Side-chain changes in a minibinder against a cupin domain protein

The surface this binder covered was a mostly helical patch on a cupin domain-containing protein from Gammaproteobacteria. It combined exposed hydrophobic side chains with polar and charged ones, bordered by bits of loop and strand. Nothing here was measured in a lab: all structures and binding effects were computational predictions.

Target sequence: MTDSNTTRSFFRDVASAMVFCAEHPEPLEGAEQFLTQVVDVPLLAFDASHLGVLDSLSQVSDTGLARRFQNIALTLPWVESQRMPGMGDKAALCDLNAVFQFKGIAVGLLYLNKNVEYPQHDHAPQELYLVLSGTAAWCYGGDEDYKIVPPGNLIYNQPFDLHGVRNGSAPLVALYVLWGFN

Starting binder, 74 residues: MKMTIEEVIKKLERVARLVGIKDKALFEGYVEHFFDLYKQRSDGSEEELKKQKKELIEAGKKILKKLIEEAKKQ

Folding the sequences together gives this model.
């Protein structure tokens, strides 16, 4: 049995959940670009890799999309976040553009260990997150106060909205989509 | 902002069109997927959820039939 069908179907279902959850045109645009591409674009050859933070994988939720994430996580290419250099025991990113030949969007996974703070930052592209596991506080959408965002909810950032994450007592897993590159 | 079952039905059709679903088993999988997402966001009783699931399933049958008929015209 090939992992290619399992990998595509998982991320298709994540993209479908993002379309389901999007209530406004801007986040919907990002979610639909991800969905329309993930069902069709070629898969790429990659080597699986992971960092020390993935030792906490068993603490990720065992239900729904989070359980399915657990089943494939160690087959994916994880790298250090440039926002937390040398901290592979606290944070990792999975660059899904290494897995799928996406065009005009960047898609990835953010994995934070419990009690980790991901630094505030901004960037030009629009960004949409879906929280898959963990209940963290997020600063986003032009609001500098941190708010709890539980699994199954979206986080949307306009160009240059300041955003950051303060994780709670369990690992955070979130999928992000970036679009609107100039 | 609580989503209604009518809104779930609209989202199901939208996703089915974007994916190009014509396979019954895959479509039924999406009905289950979307109902699970709806249930997570609902404060309804088990009785209400059971009725709403039946409503989604019946609407889904109509959606699939429509998508198949539209594909024959192209």

In the starting model, the binder's first helix laid Val15, Leu18 and Val19 against target Leu35, while its second helix ran along target Arg12 to Phe20. Both helices touched Phe20. A script chose each round's mutations and applied them to the best design so far, which I'll call the template.

Round 1 tried Arg41His, and the variant was predicted to bind about as tightly as the template. In the binder's second helix, Arg41 had formed a salt bridge with target Glu23 and a hydrogen bond to the backbone of target Gly152. Histidine lost the bridge, but kept the backbone bond, packed against Gly152 and hydrogen-bonded to target Asn153. The new contacts may have offset the loss. The template stayed as it was.

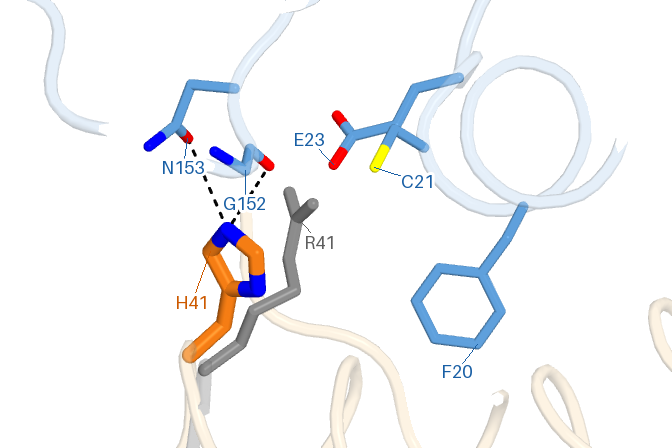
Arg41His near target Phe20, Cys21, Glu23, Gly152 and Asn153, with the old side chain gray, the new one orange and target residues blue. Only one of the repeated predictions is pictured each time, with dashes for its possible hydrogen bonds; the text follows the consensus of the predictions, so the two can differ.

The thing to know about Val8Ala, in round 2, is that it strengthened the predicted interaction. This first-helix position packed against target Phe20 with either side chain. Elsewhere, binder Val15 picked up target Ser16, and binder Leu37 and Arg41 reached target Cys21, while binder Tyr30 stopped packing on target Arg12. Perhaps the smaller residue let the helices settle differently in this background. Ala8 was carried forward.

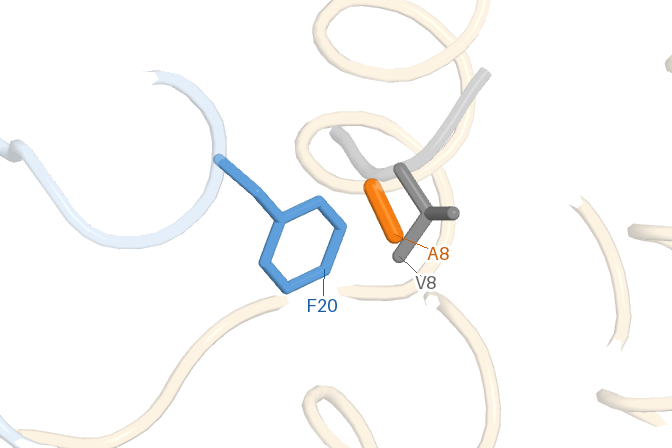
Val8Ala beside target Phe20.

Introduced in round 3, Val19Trp was a large setback for predicted binding. Binder Val19, on the first helix, had rested against target Arg12 and Leu35. Tryptophan kept Arg12 but traded Leu35 for target Val39, and binder Tyr30 lost its hydrogen bonds to target Arg12, Asp13 and Ser16. The indole was probably too bulky for a spot that valine already filled. It was dropped.

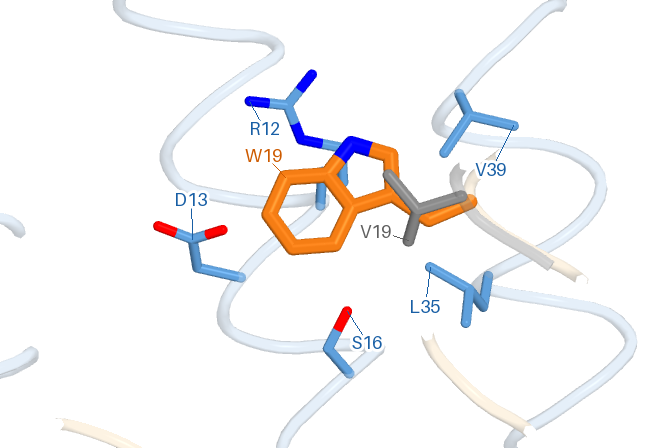
Val19Trp among target Arg12, Asp13, Ser16, Leu35 and Val39.

The round 4 binder, bearing Tyr38His, was expected to engage the target less tightly than the template. Either ring at this second-helix position only grazed target Phe20, so direct contacts explained little. Binder Arg41 swapped its bond to the target's Gly152 backbone for a salt bridge with Glu23, and binder Leu37 left target Cys21, although binder Lys11 gained a bond to the Phe20 backbone. Tyrosine may have helped position its neighbors, and it was retained.

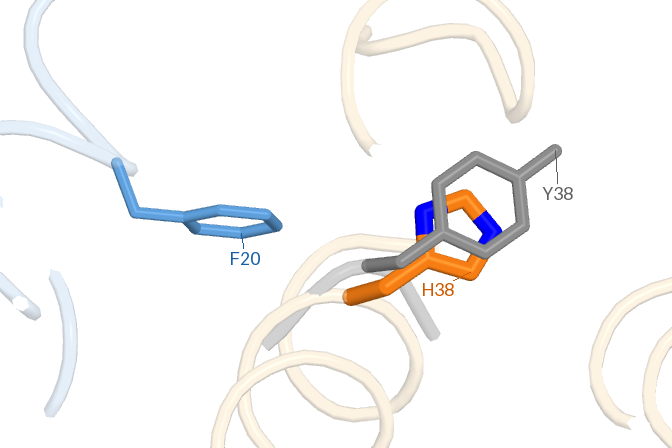
Tyr38His next to target Phe20.

Benchmarked against the template, round 5's Leu37Phe+Tyr38Trp+Gln40Arg ranked far lower for predicted binding. All three sat in the second helix. Phe37 kept leucine's contacts with target Ala17, Phe20 and Cys21 and added Leu65 and Gly152. Trp38 packed on target Phe20, and Arg40, like the glutamine, only skimmed the target. Meanwhile, binder Val15 and Phe34 lost target Ser16, and binder Val19 lost target Leu35. Extra bulk at one end may have pried the rest away, but no single mutation could be blamed, and none was kept.

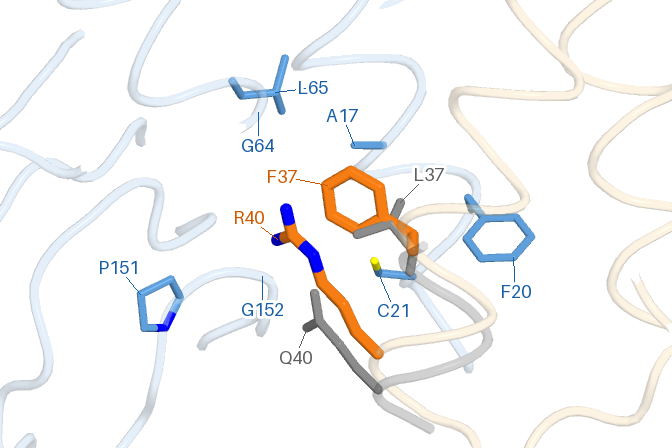
Leu37Phe and Gln40Arg with target Ala17, Phe20, Cys21, Gly64, Leu65, Pro151 and Gly152.

Round 6 returned to Arg41His, now alongside Ala8, and predicted binding was essentially unchanged. Here arginine had packed on target Cys21 and hydrogen-bonded to Asn153 and the Gly152 backbone. Histidine kept Cys21 and Gly152 but not Asn153, and binder Leu37 slipped off Cys21. The backbone bond survived in both histidine variants, suggesting that a hydrogen-bond donor was sufficient without a full charge. Arg41 stayed.

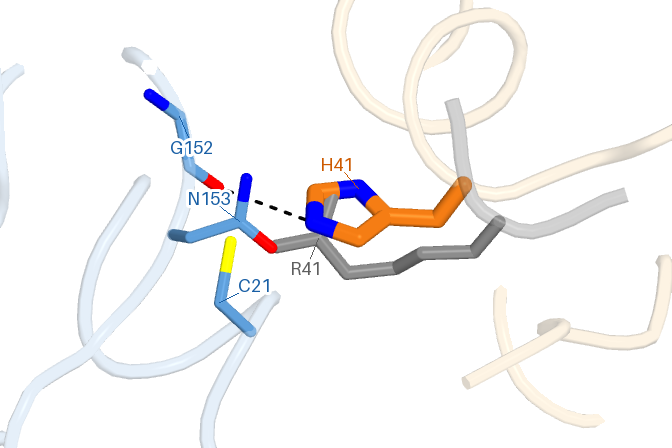
Arg41His with target Cys21, Gly152 and Asn153.

The thing about round 7's Lys10Glu is that it left the modelled interaction about where it was. Neither residue at this first-helix position made lasting contact with the target, which probably explained why even a charge reversal passed unnoticed. It was not adopted.

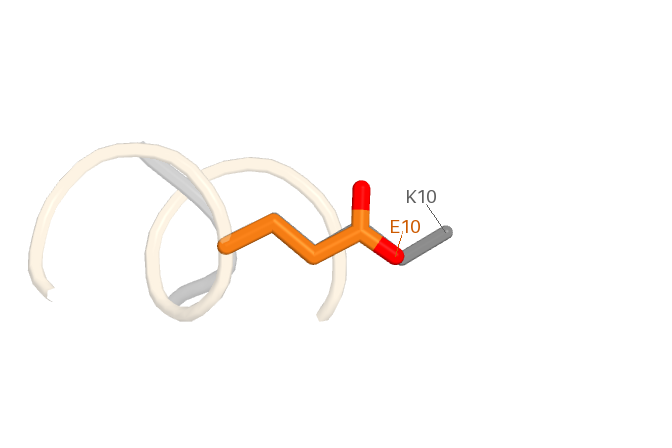
Lys10Glu, with no target residue close enough to draw.

Introduced in round 8, Lys22Arg was a neutral change for predicted binding. It exchanged one positive side chain for another in the loop after the binder's first helix, and neither settled against the target. The template kept its lysine.

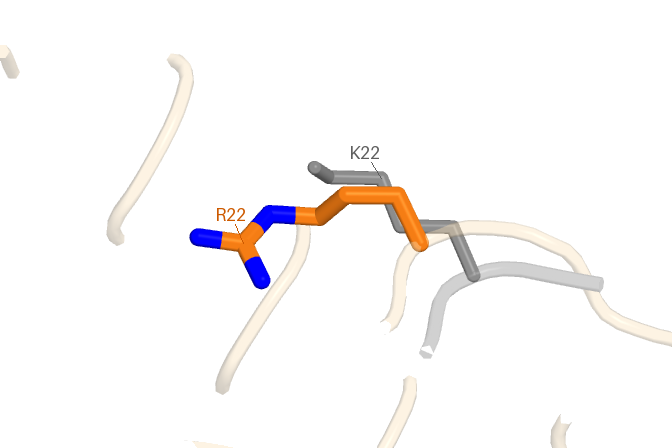
Lys22Arg, with no target residue near enough to show.

In round 9, the binder bearing Met1Tyr was computed to engage the target about as tightly as the template. The binder's N-terminal methionine had only brushed target Glu23, whereas tyrosine packed against it. A contact made from a presumably mobile chain end seemed to be worth little, and Met1 remained.

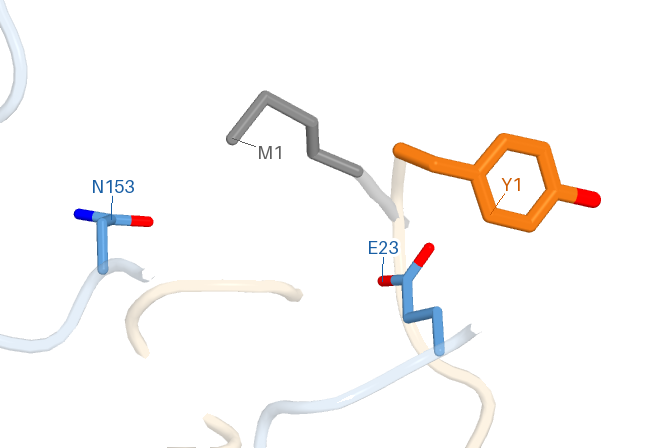
Met1Tyr near target Glu23 and Asn153.

Set against the template, round 10's Ala8Asp+Val15Gly+Tyr30Trp ranked far lower for predicted binding. The variant could not be placed reliably on the target, so only the old contacts were informative. Binder Ala8 had touched target Phe20, binder Val15 had covered target Ser16, Val19 and Leu35, and binder Tyr30 had hydrogen-bonded to target Arg12, Asp13 and Ser16. A charge beside a hydrophobic ring, a helix-weakening glycine and a missing hydroxyl were all plausible culprits. The set was discarded.

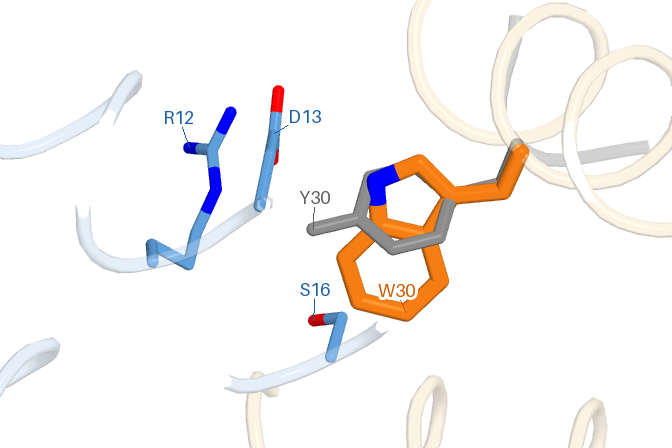
Tyr30Trp, with the variant laid onto the earlier design's pose, beside target Arg12, Asp13 and Ser16.

As for Leu18Phe in round 11, it was predicted to bind much more loosely. Leu18, on the binder's first helix, had packed against target Glu32 and Leu35. Phenylalanine kept both and reached target Thr36, but binder Val19 lost target Leu35 and binder Leu37 lost target Cys21. The larger, stiffer ring likely gained its contact by displacing others. Leucine was kept.

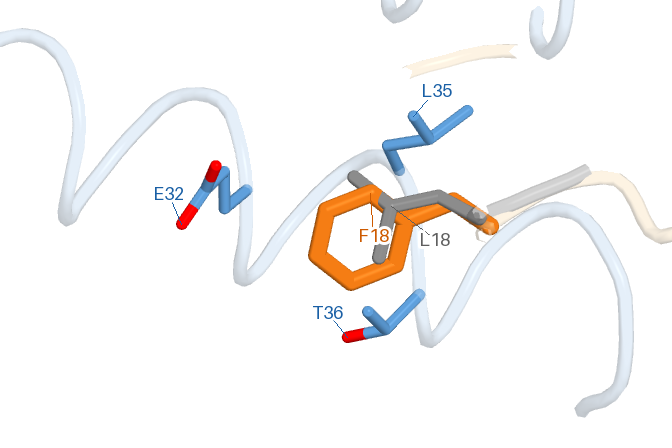
Leu18Phe against target Glu32, Leu35 and Thr36.

The thing to know about round 12's Phe27Met is that it strengthened the computed interaction. Neither side chain at this second-helix position held a contact with the target, so the contacts did not explain the gain. Altered packing within the binder was one possibility. Met27 joined Ala8 in the template.

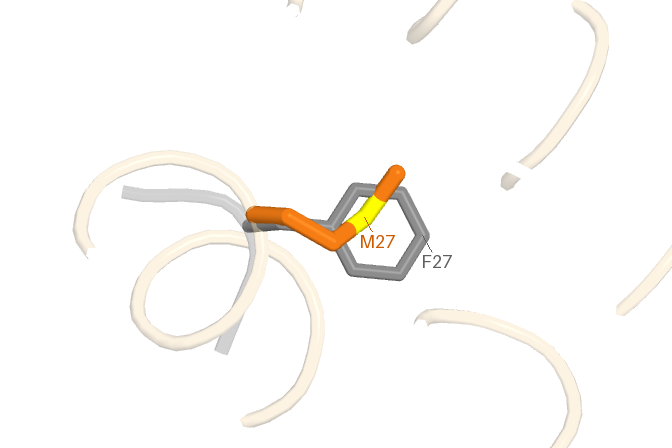
Phe27Met, with no target residue within drawing range.

Introduced together in round 13, Val15Ala+Leu26Met+Arg41Ala were a major setback for predicted binding. Binder Ala15 lost valine's packing on target Ser16 and Val19 and scarcely reached Leu35. Binder Ala41 gave up target Cys21 and the Gly152 backbone bond, while Met26, like leucine, only grazed target Arg12. Binder Tyr30 also lost its bonds to target Arg12 and Asp13. A few contacts formed elsewhere, but trimming two interface side chains probably cost more, in unknown shares. The template stood.

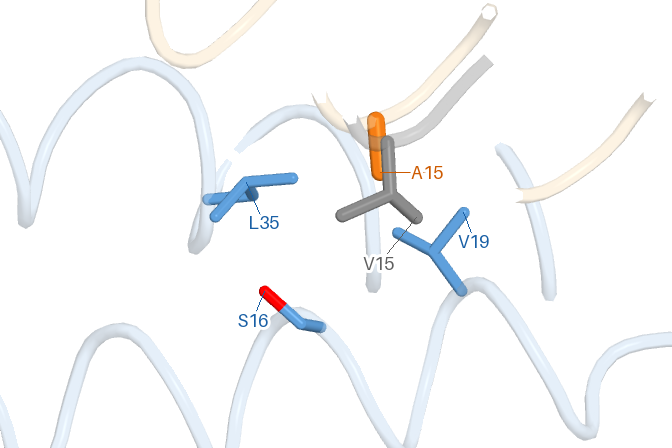
Val15Ala facing target Ser16, Val19 and Leu35.

The round 14 binder, bearing Val15Asn+Phe34Tyr+Tyr38Phe, was expected to engage the target far less tightly than the template. Its position on the target was too uncertain to read new contacts from. Asparagine put a polar amide where binder Val15 had met target Val19 and Leu35, and tyrosine added a hydroxyl where binder Phe34 had packed on target Ser16 and Phe20. Burying unpartnered polar groups could have been costly, though losing the binder's Tyr38 hydroxyl might also have contributed. None was carried forward.

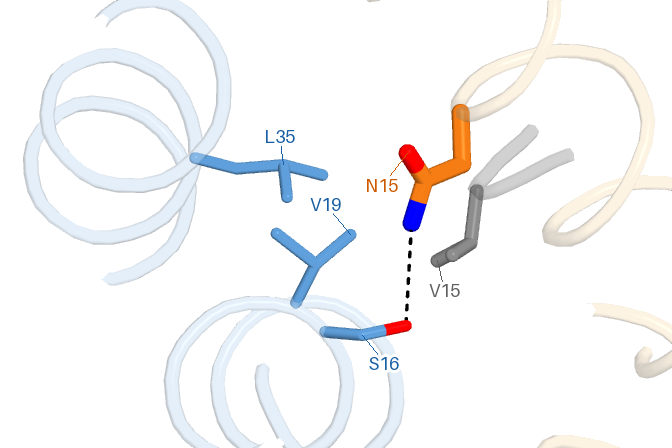
Val15Asn with target Ser16, Val19 and Leu35.

Benchmarked against the template, round 15's Val19Tyr ranked far lower for predicted binding. Like tryptophan, tyrosine kept target Arg12 and exchanged Leu35 for Val39, and it even added a hydrogen bond to Arg12. Binder Tyr30 kept its bonds this time, so excess bulk and the lost Leu35 packing were the likelier common cause for both aromatics. Valine stayed.

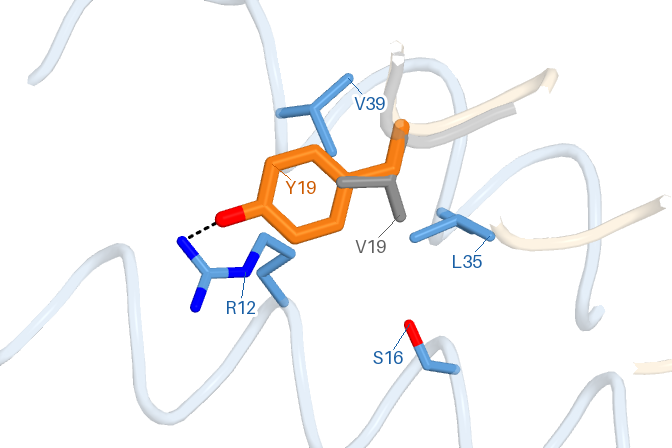
Val19Tyr among target Arg12, Ser16, Leu35 and Val39.

Round 16 tried Ala8Val+His33Met+Lys50Glu, and the variant was predicted to bind more tightly. The restored Val8 still packed on target Phe20. In the second helix, His33 had bonded to the target's Asp13 backbone and packed on Leu65, whereas methionine only brushed those residues, Ser16 and Ala17. Position 50, on the third helix, had no lasting target contact either way. Binder Lys11 gained a bond to the Phe20 backbone, and binder Leu26 and Tyr30 packed on target Arg12 and Asp13, respectively, while binder Phe34 left Ser16 and Arg41 left Cys21. No mutation could be credited alone, least of all one reversing an earlier gain. All three were kept.

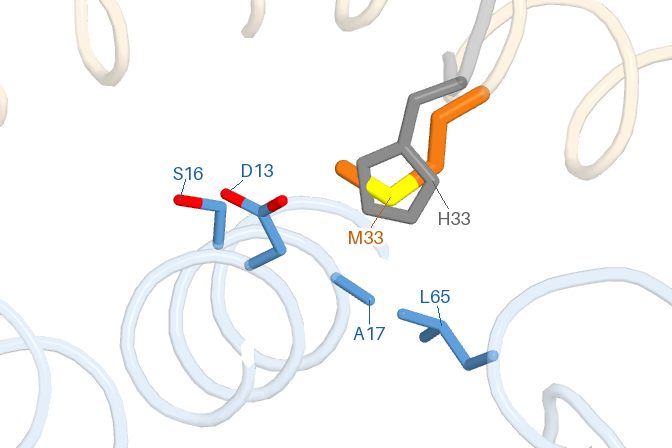
His33Met near target Asp13, Ser16, Ala17 and Leu65.

That made the overall best design Phe27Met+His33Met+Lys50Glu relative to the start. It ranked far above the starting binder for predicted binding, with a confidently modelled interface.

Final sequence: MKMTIEEVIKKLERVARLVGIKDKALMEGYVEMFFDLYKQRSDGSEEELEKQKKELIEAGKKILKKLIEEAKKQ

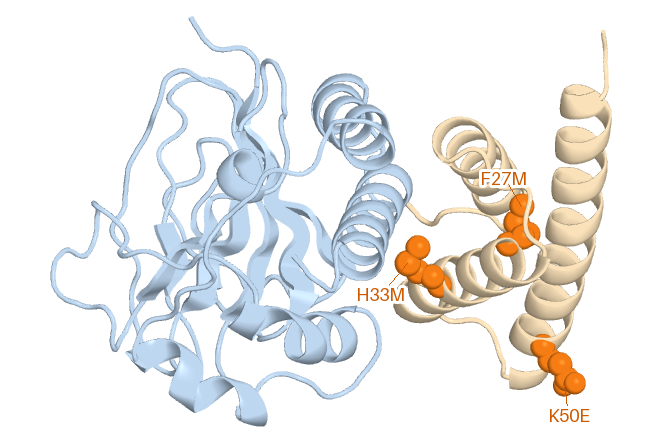
The whole final complex, with the target pale blue, the binder pale orange and side chains that differ from the start as orange spheres.

For this target, the predictions favored surrounding its Phe20 with binder Met3, a small hydrophobic residue at 8, Phe34, Leu37 and Lys11, which also bonded to nearby target backbone. The patch around target Val19 and Leu35 suited modest aliphatic side chains: binder Val15, Leu18 and Val19. Polar anchoring came from binder Tyr30 against target Arg12, Asp13 and Ser16, binder Arg14 against target Glu32, and binder Gln40 and a donor at 41 against the target's Pro151 and Gly152 backbone. Off the main contacts, the models preferred methionine to phenylalanine at binder position 27 and tyrosine to histidine at 38. They disfavored aromatics at 18 and 19, even ones that added contacts, and every combination that shrank Val15 or made it polar, although that position was never changed alone.